# Editing a minibinder against an Actinomycetes response regulator

The target is a response regulator transcription factor from Actinomycetes, possibly a single domain of it.

Target sequence: MIFGPSIARRVDALLSGGPEDLPNLPFPQLTDREREVLDLIAAGLANPQICDKLGLAVKTVGNHISSIFAKLQVADRAQAIVRARDAGLGR

Starting binder: PSEEDIIQALTQQMAKDLKERLYKFMRKRGVSEKDVHVDVQIDYKPEKDGNYKFEVHIQIRYKRRRLKLVFKAKNLKELIRIYREAMLDLANNQ

The two are predicted to dock like this:
């Protein structure tokens, strides 16, 4: 009753060539949550404001930011903001 | 260590374990790691009563296809149950 399709079956369906299920978004290497966090960074929010807005613990937001920097191959927040705003985030 | 530090360490290890198990599952089906991107993240959200709620986010990109799975847990006990079930499901269906 609490079981939907198993993860294994869902992954097998993905591998078998189902249709595209998500729109093209900037930074496809980011998860949806990471893109959401990056959008807030580009909008100028500080980490505490991001925590408050998303209802996430401080360390969770920090984990997302670290992952974003690694995936974008940027060294700091200023570089991340430039990349994000150039892609249309932070509006 | 604080309670949050413990939760952080536990959820990061669980996410790492799930990610590795997913890569192993796909490798046995002939999928090279260079053709797939797996992200597993476990968010935890503090509640007013001092407890935490959790969300397990799994995202897999393969070619131009994407699988997104989200599992919610109202407490740590439920999170551990979801994690165990996922790990067993992937192990038993190799």
């Amino acid at each position: 009753m609490i079981f939907g399709p198993s993860i294994a079956r869902r992954v097998d369906a993905l591998l078998s060539g189902g249709p595209e299920d998500l729109p093209n978004l900037p930074f496809p290497q980011l998860t949806d949550r990471e893109r959401e966090v990056l959008d807030l960074i580009a909008a100028g929010l500080a980490n505490p404001q991001i925590c408050d807005k998303l209802g996430l613990a401080v360390k969770t937001v920090g984990n997302h930011i670290s992952s974003i920097f690694a995936k974008l191959q940027v060294a700091d927040r200023a570089q991340a903001i430039v990349r994000a705003r150039d892609a249309g985030l932070g509006r | 260590p604080s309670e949050e530090d413990i939760i952080q360490a536990l959820t990061q290890q669980m996410a790492k374990d799930l990610k590795e198990r997913l890569y192993k599952f796909m490798r046995k089906r002939g999928v090279s790691e260079k053709d797939v991107h797996v992200d597993v993240q476990i968010d935890y959200k503090p509640e007013k009563d001092g407890n935490y709620k959790f969300e397990v986010h799994i995202q897999i990109r393969y070619k131009r296809r994407r699988l997104k799975l989200v599992f919610k847990a109202k407490n740590l006990k439920e999170l551990i149950r979801i994690y165990r079930e996922a790990m067993l499901d992937l192990a038993n269906n190799q």

All structures and changes in binding described here are computed predictions, not measurements.

## M26L

Met26, in the binder's first helix, rests against the target's Val11 and Leu15. With leucine in its place, predicted binding is about the same, so the starting design remains the incumbent.

Leucine keeps the Leu15 contact but no longer reaches Val11, and the binder's Phe25 and Arg29 stop packing against target Asp12. This hydrophobic patch appears to tolerate somewhat looser coverage.

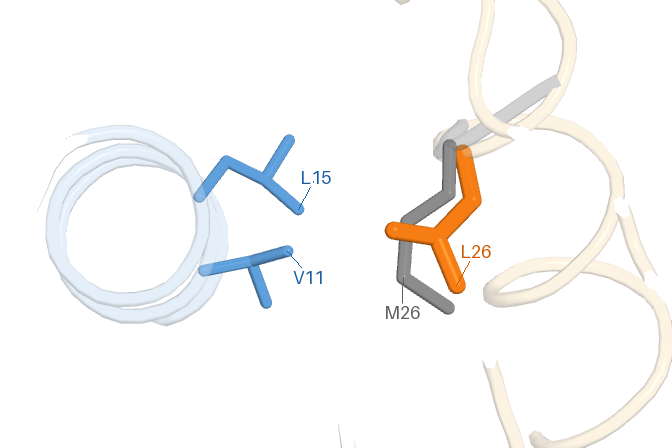
M26L beside target Val11 and Leu15, with the old side chain in gray, the new one in orange and target residues in blue. These views use one predicted model apiece and draw its polar contacts as dashes; a bond that most other predictions lack is treated as absent in the text.

## Y62F

This edit removes the hydroxyl from Tyr62, a residue on the binder's second strand that lies against target Leu14 and Leu15. The mutant is predicted to bind about as well as the incumbent and is set aside.

Phenylalanine touches both leucines, suggesting that the ring is enough here. Some contacts elsewhere drop out, including the hydrogen bond from binder Gln12 to target Asn63.

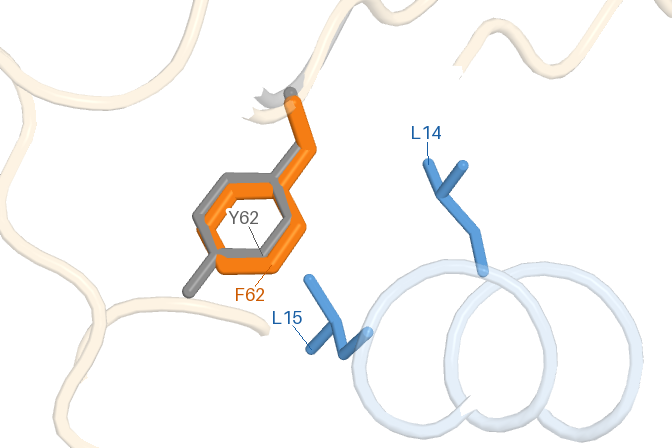
Y62F with the target's Leu14 and Leu15.

## L67M

On the binder's third strand, Leu67 nestles against target Arg10, Val11 and Leu14. Swapping it for methionine makes no clear difference to predicted binding, and leucine stays.

Methionine meets the same residues, probably because a flexible hydrophobic chain of similar size can fill the same space. Elsewhere, binder Gln59 and Arg65 gain hydrogen bonds to the target's backbone, while Arg61 leaves target Pro28.

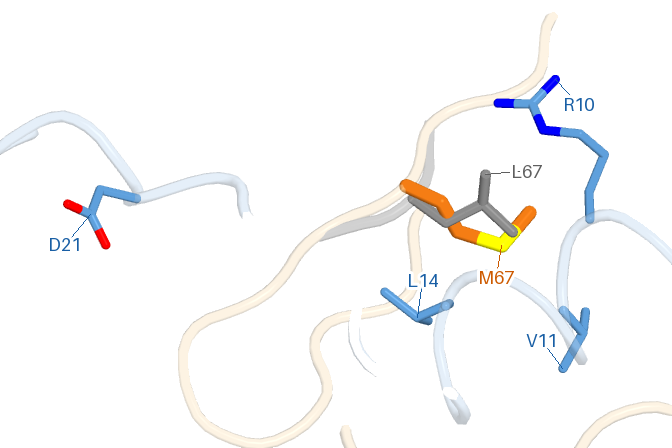
L67M among target Arg10, Val11, Leu14 and Asp21.

## Q59E

Gln59, on the binder's second strand, touches target Thr31 and hydrogen-bonds to the backbone of Leu30. The glutamate mutant is predicted to bind better and becomes the incumbent.

Glu59 still touches Thr31, but its hydrogen bond goes to the backbone of target Asp32. A carboxylate is a good acceptor for a backbone NH, and that interaction plausibly outweighs the repulsion from Asp32's own negative side chain.

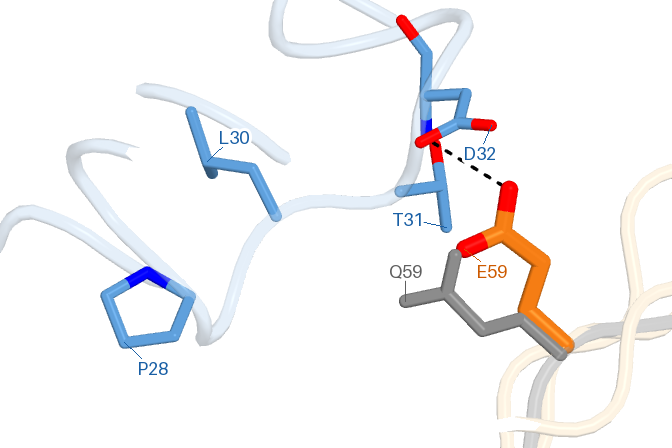
Q59E alongside target Pro28, Leu30, Thr31 and Asp32.

## E4Y

Near the start of the binder's first helix, Glu4 lies against target Lys59. Tyrosine here gives a mutant that is predicted to bind worse, so glutamate is retained.

The ring finds no stable partner on the target. The binder also loses hydrogen bonds from its Gln12 to target Asn63 and from its Gln41 to target Thr31. An acid probably suits the neighborhood of the positive lysine better, though the more distant losses may contribute.

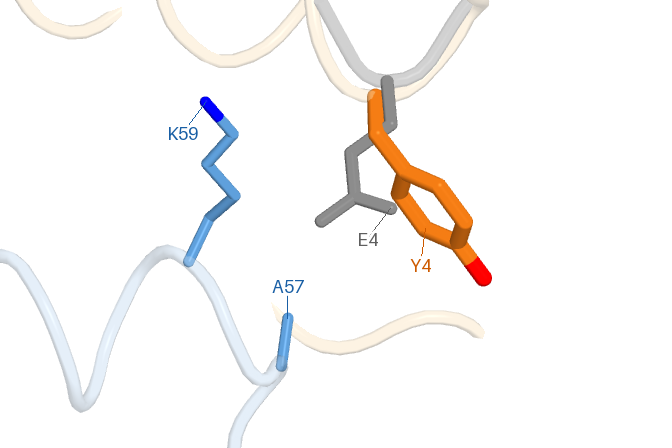
E4Y near the target's Ala57 and Lys59.

## L90G

Leu90, in the binder's second helix, contacts target Ile7 and Ala8, and glycine removes its side chain entirely. Predicted binding stays roughly level, and the edit is not kept.

Gly90 has no lasting contact with the target, and binder Asp89 loses its hydrogen bonds to the backbone of Ile7 and Ala8. The contacts do not explain why these losses cost so little.

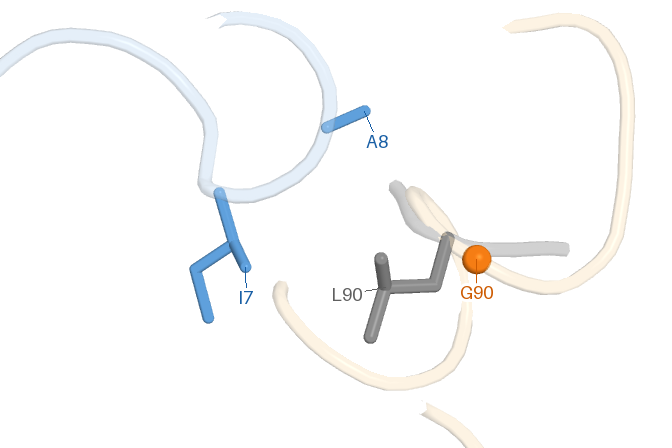
L90G with target Ile7 and Ala8.

## Q8D

The binder's Gln8, in the first helix, touches target Lys59 and hydrogen-bonds to Asn63. When it becomes aspartate, the design is predicted to bind better. The incumbent is now Q59E+Q8D.

Asp8 preserves both interactions, and binder Tyr44 gains a contact with target Thr60. Charge is the likely explanation: aspartate joins the binder's Glu4 and Asp5 in an acidic cluster around Lys59 while still satisfying Asn63.

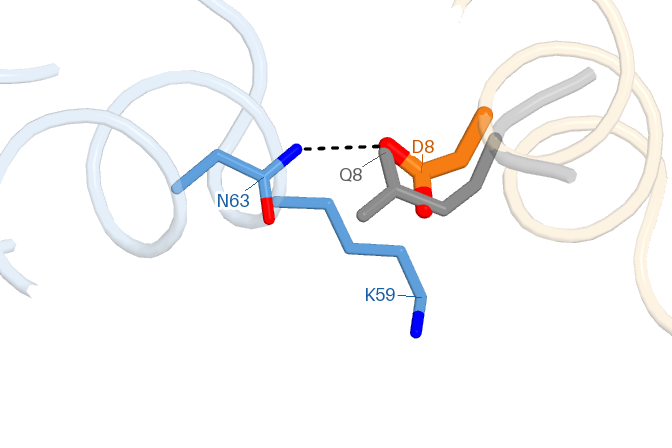
Q8D beside target Lys59 and Asn63.

## K45G

Lys45, on the binder's first strand, lies against target Gly55 and Leu56 in the incumbent, with its positive charge close to target Arg33. Cut back to glycine, it yields a mutant predicted to bind better, making Q59E+Q8D+K45G the incumbent.

Gly45 only grazes target Gly55, Leu56 and Ala57, and some other contacts disappear, including that of binder Pro46 with Ala57. Relief of the repulsion from Arg33 may more than repay the lost packing. Glycine's backbone freedom could also help, and this mutant cannot separate the two effects.

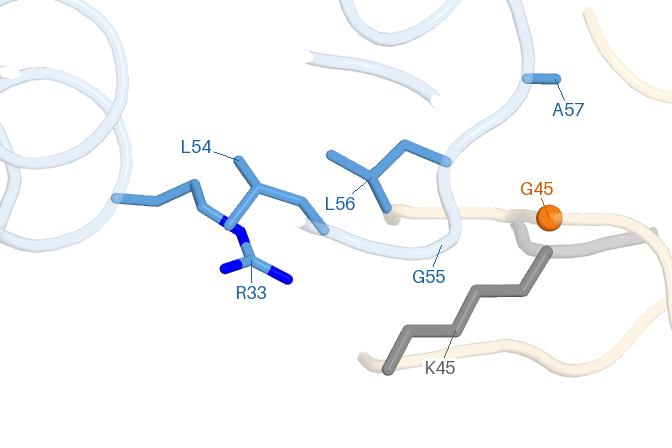
K45G with target Arg33 and the stretch from Leu54 to Ala57.

## D89E

From the binder's second helix, Asp89 hydrogen-bonds to target Ser6 and to the backbone of Ile7 and Ala8. Lengthening it to glutamate leaves predicted binding much as it was, and the incumbent stands.

Glu89 keeps these bonds and adds packing against the same residues. Exposed NH groups at the start of a helix generally welcome a carboxylate, and either acid seems able to supply one.

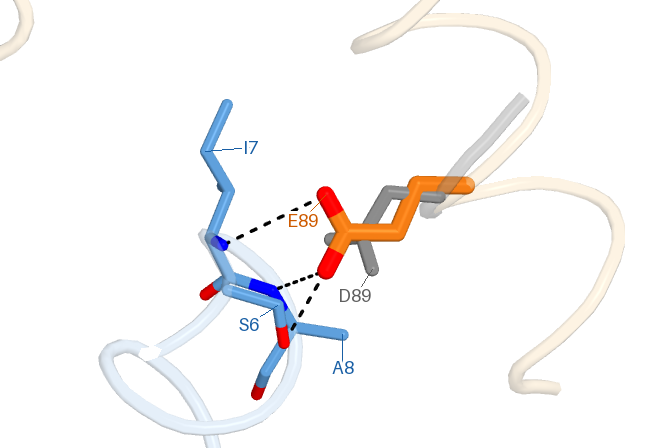
D89E next to target Ser6, Ile7 and Ala8.

## R81E

This edit reverses the charge of Arg81, which sits in the binder's second helix without any persistent target contact. The mutant is predicted to bind neither better nor worse, so arginine stays.

Glu81 merely brushes target Ile2, while binder Arg66 regains a contact with target Leu22. Position 81 is probably too peripheral for its charge to matter much.

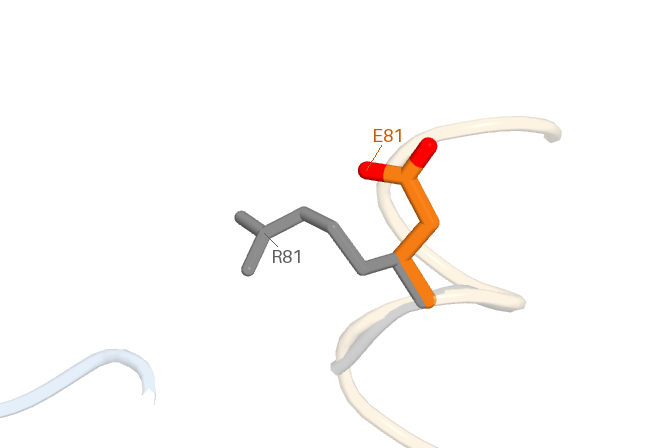
R81E, with no target residue close enough to be drawn.

## H37N

His37, on the binder's first strand, has no regular partner on the target. Asparagine in its place produces essentially the same predicted binding and is not adopted.

Asn37 does not engage the target either, which likely accounts for the result. The contact between binder Arg66 and target Leu22 appears again, without evident benefit.

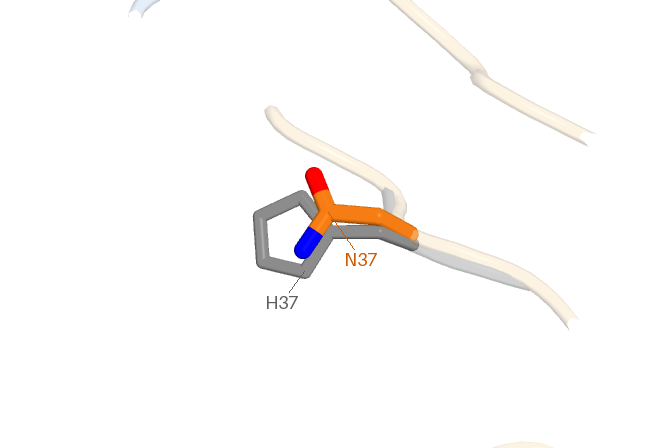
H37N, with no target residue near enough to appear.

## F25I

Phe25, in the binder's first helix, spreads its ring across target Ala8, Val11 and Asp12. The isoleucine mutant comes out about even in predicted binding, leaving the incumbent in place.

The smaller Ile25 holds none of those contacts steadily. Binder Met26, Arg29 and Leu67 still cover this target helix, which may make the ring dispensable.

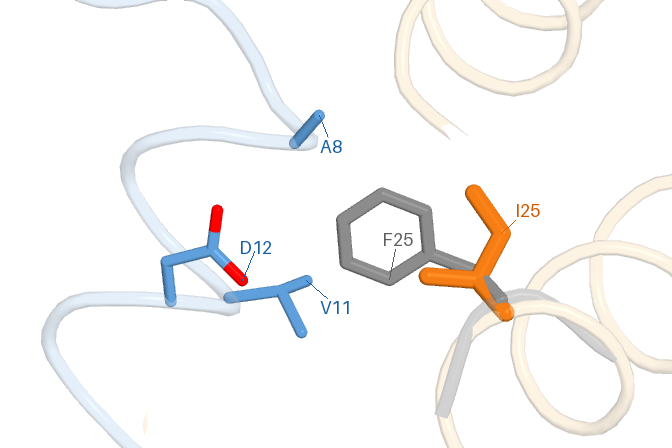
F25I opposite target Ala8, Val11 and Asp12.

## L22M

The binder's own Leu22, in the first helix, makes only glancing contact with target Ile7 and Val11. Changing it to methionine has little effect on predicted binding, and the edit is dropped.

Met22 just skims Ile7. Neither side chain is closely engaged with the target, so there is presumably little to gain or lose in the exchange.

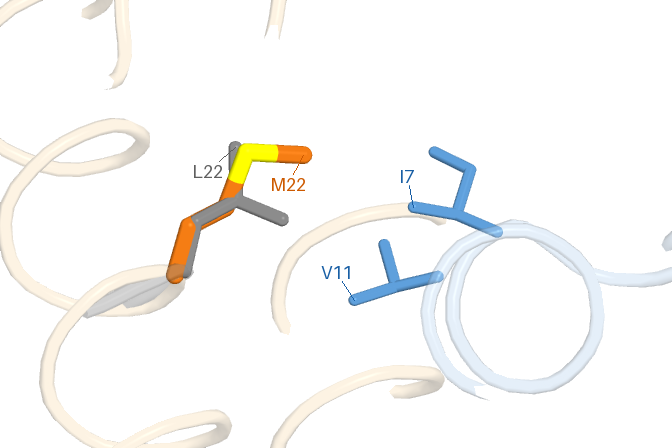
The binder's L22M edit near target Ile7 and Val11.

## E59I

The binder's Glu59 touches target Thr31 and hydrogen-bonds to the backbone of Asp32, close to that residue's negative charge. With isoleucine here, the mutant is predicted to bind far worse. Glutamate stays.

Ile59 retains the Thr31 contact, but its side chain cannot form a hydrogen bond, and binder Gln41 also loses its packing against target His64. Both glutamine and glutamate at position 59 bond to the target's backbone. The comparison suggests that this polar link matters much more than avoiding the nearby like charge.

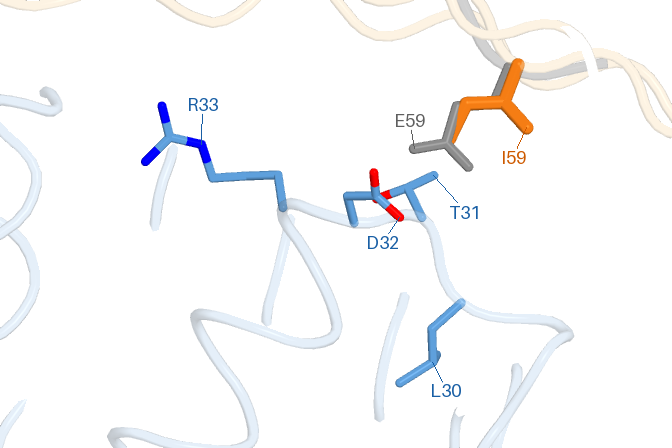
E59I alongside target Leu30, Thr31, Asp32 and Arg33.

## F71N

Phe71, on the binder's third strand, leans on target Ile7. Replacing it with the small, polar asparagine brings no clear shift in predicted binding, and the incumbent holds.

Asn71 makes no sustained target contact. Meanwhile binder Asp89 gains packing against Ile7, and binder Arg64 forms a salt bridge with target Asp21. These gains may offset the loss, or the ring may contribute little to begin with.

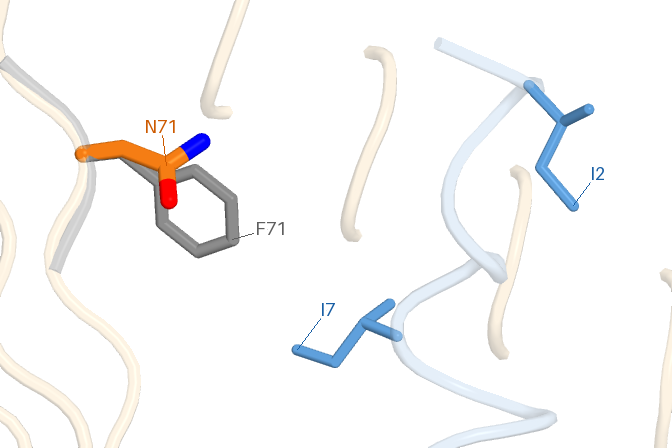
F71N with the target's Ile2 and Ile7.

## R66K

Arg66, on the binder's third strand, forms a salt bridge with target Asp32 while sitting near the positive Arg35. A lysine mutant is predicted to bind comparably and is not carried forward.

Lys66 has the same salt bridge and the same unfavorable neighbor, and binder Gln12 regains its hydrogen bond to target Asn63. Either basic side chain appears to serve.

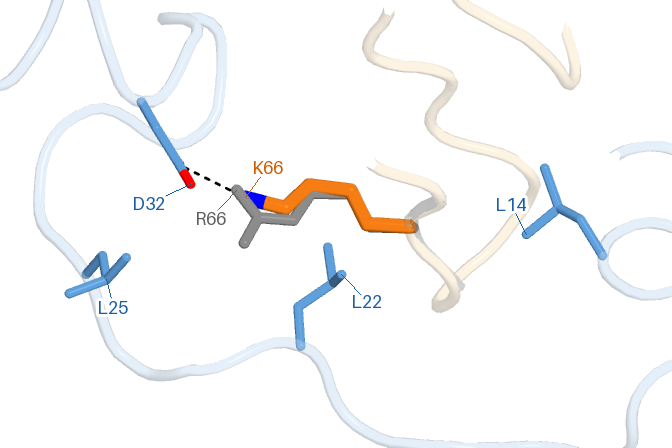
R66K among target Leu14, Leu22, Leu25 and Asp32.

## F71Y

Here the binder's Phe71, whose ring contacts target Ile7, acquires a hydroxyl. Predicted binding is essentially unchanged, so phenylalanine remains.

Tyr71 keeps the Ile7 contact and adds no other. Taken with the asparagine mutant, this suggests a permissive position where an aromatic ring is optional.

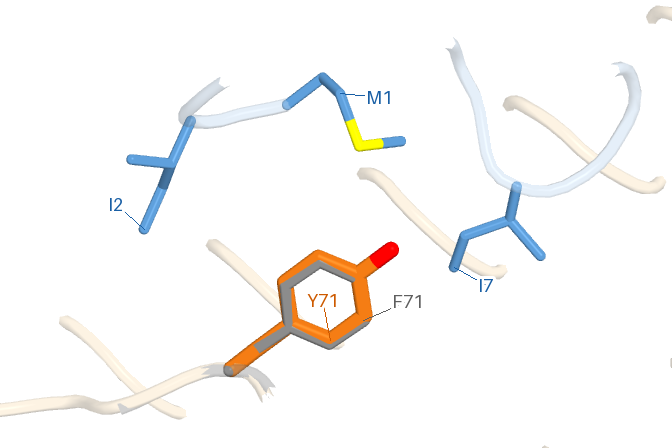
F71Y near target Met1, Ile2 and Ile7.

## Q41D

Gln41, on the binder's first strand, hydrogen-bonds to target Thr31 and Glu34 and touches His64. With aspartate instead, the mutant is predicted to bind about as well as the incumbent, which is retained.

Asp41 still touches His64, but it loses the hydrogen bonds and brings a negative charge near Glu34. Binder Ile82 and Glu85 gain contacts with target Phe3 and may compensate, since the local changes alone do not explain the even result.

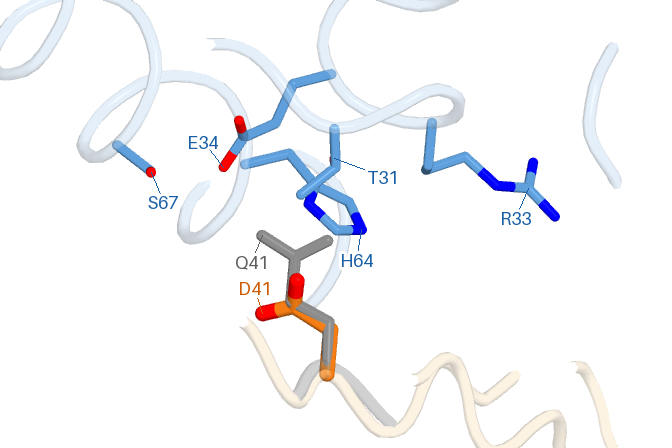
Q41D with target Thr31, Arg33, Glu34, His64 and Ser67.

## The final design

The best design carries Q8D+K45G+Q59E. It is predicted to bind far better than the starting binder, and its interface is modelled with confidence.

Final binder: PSEEDIIDALTQQMAKDLKERLYKFMRKRGVSEKDVHVDVQIDYGPEKDGNYKFEVHIEIRYKRRRLKLVFKAKNLKELIRIYREAMLDLANNQ

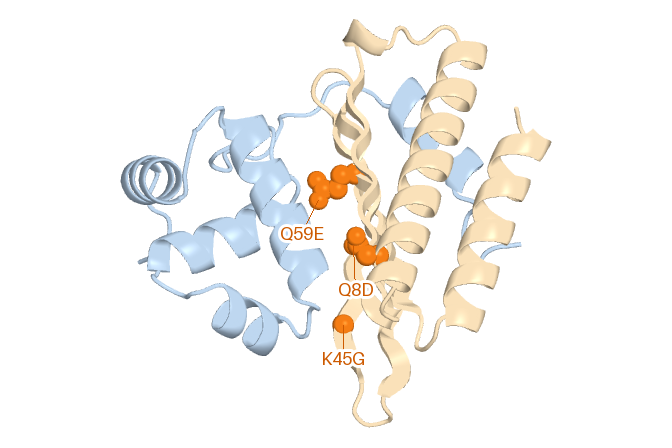
The final complex, with the target in pale blue, the binder in pale orange and the side chains changed by Q8D+K45G+Q59E as orange spheres.

## What this target wants from a binder

The predictions chiefly favor well-placed polar groups and charges. Binder position 59 calls for a side chain that can hydrogen-bond to the target's backbone around Asp32, with glutamate the best of those tried. Acids at binder positions 4, 5 and 8 suit target Lys59, and the one at position 8 also bonds to Asn63. Near target Arg33, which forms salt bridges with binder Asp43 and Glu55 in the final model, glycine is favored over lysine at position 45.

Binder positions 26, 60, 62, 67 and 69 cover the target's hydrophobic Ile7, Val11, Leu14 and Leu15. Where tested, similar hydrophobic side chains are interchangeable there. Either acid works at binder position 89, and either arginine or lysine at 66. The bulky residues at 25, 71 and 90 can each be reduced with little predicted cost, although reducing them together is untested.

The predictions argue against a nonpolar residue like isoleucine at binder position 59, tyrosine in place of the acid at position 4, and a positive charge at position 45 beside the target's Arg33.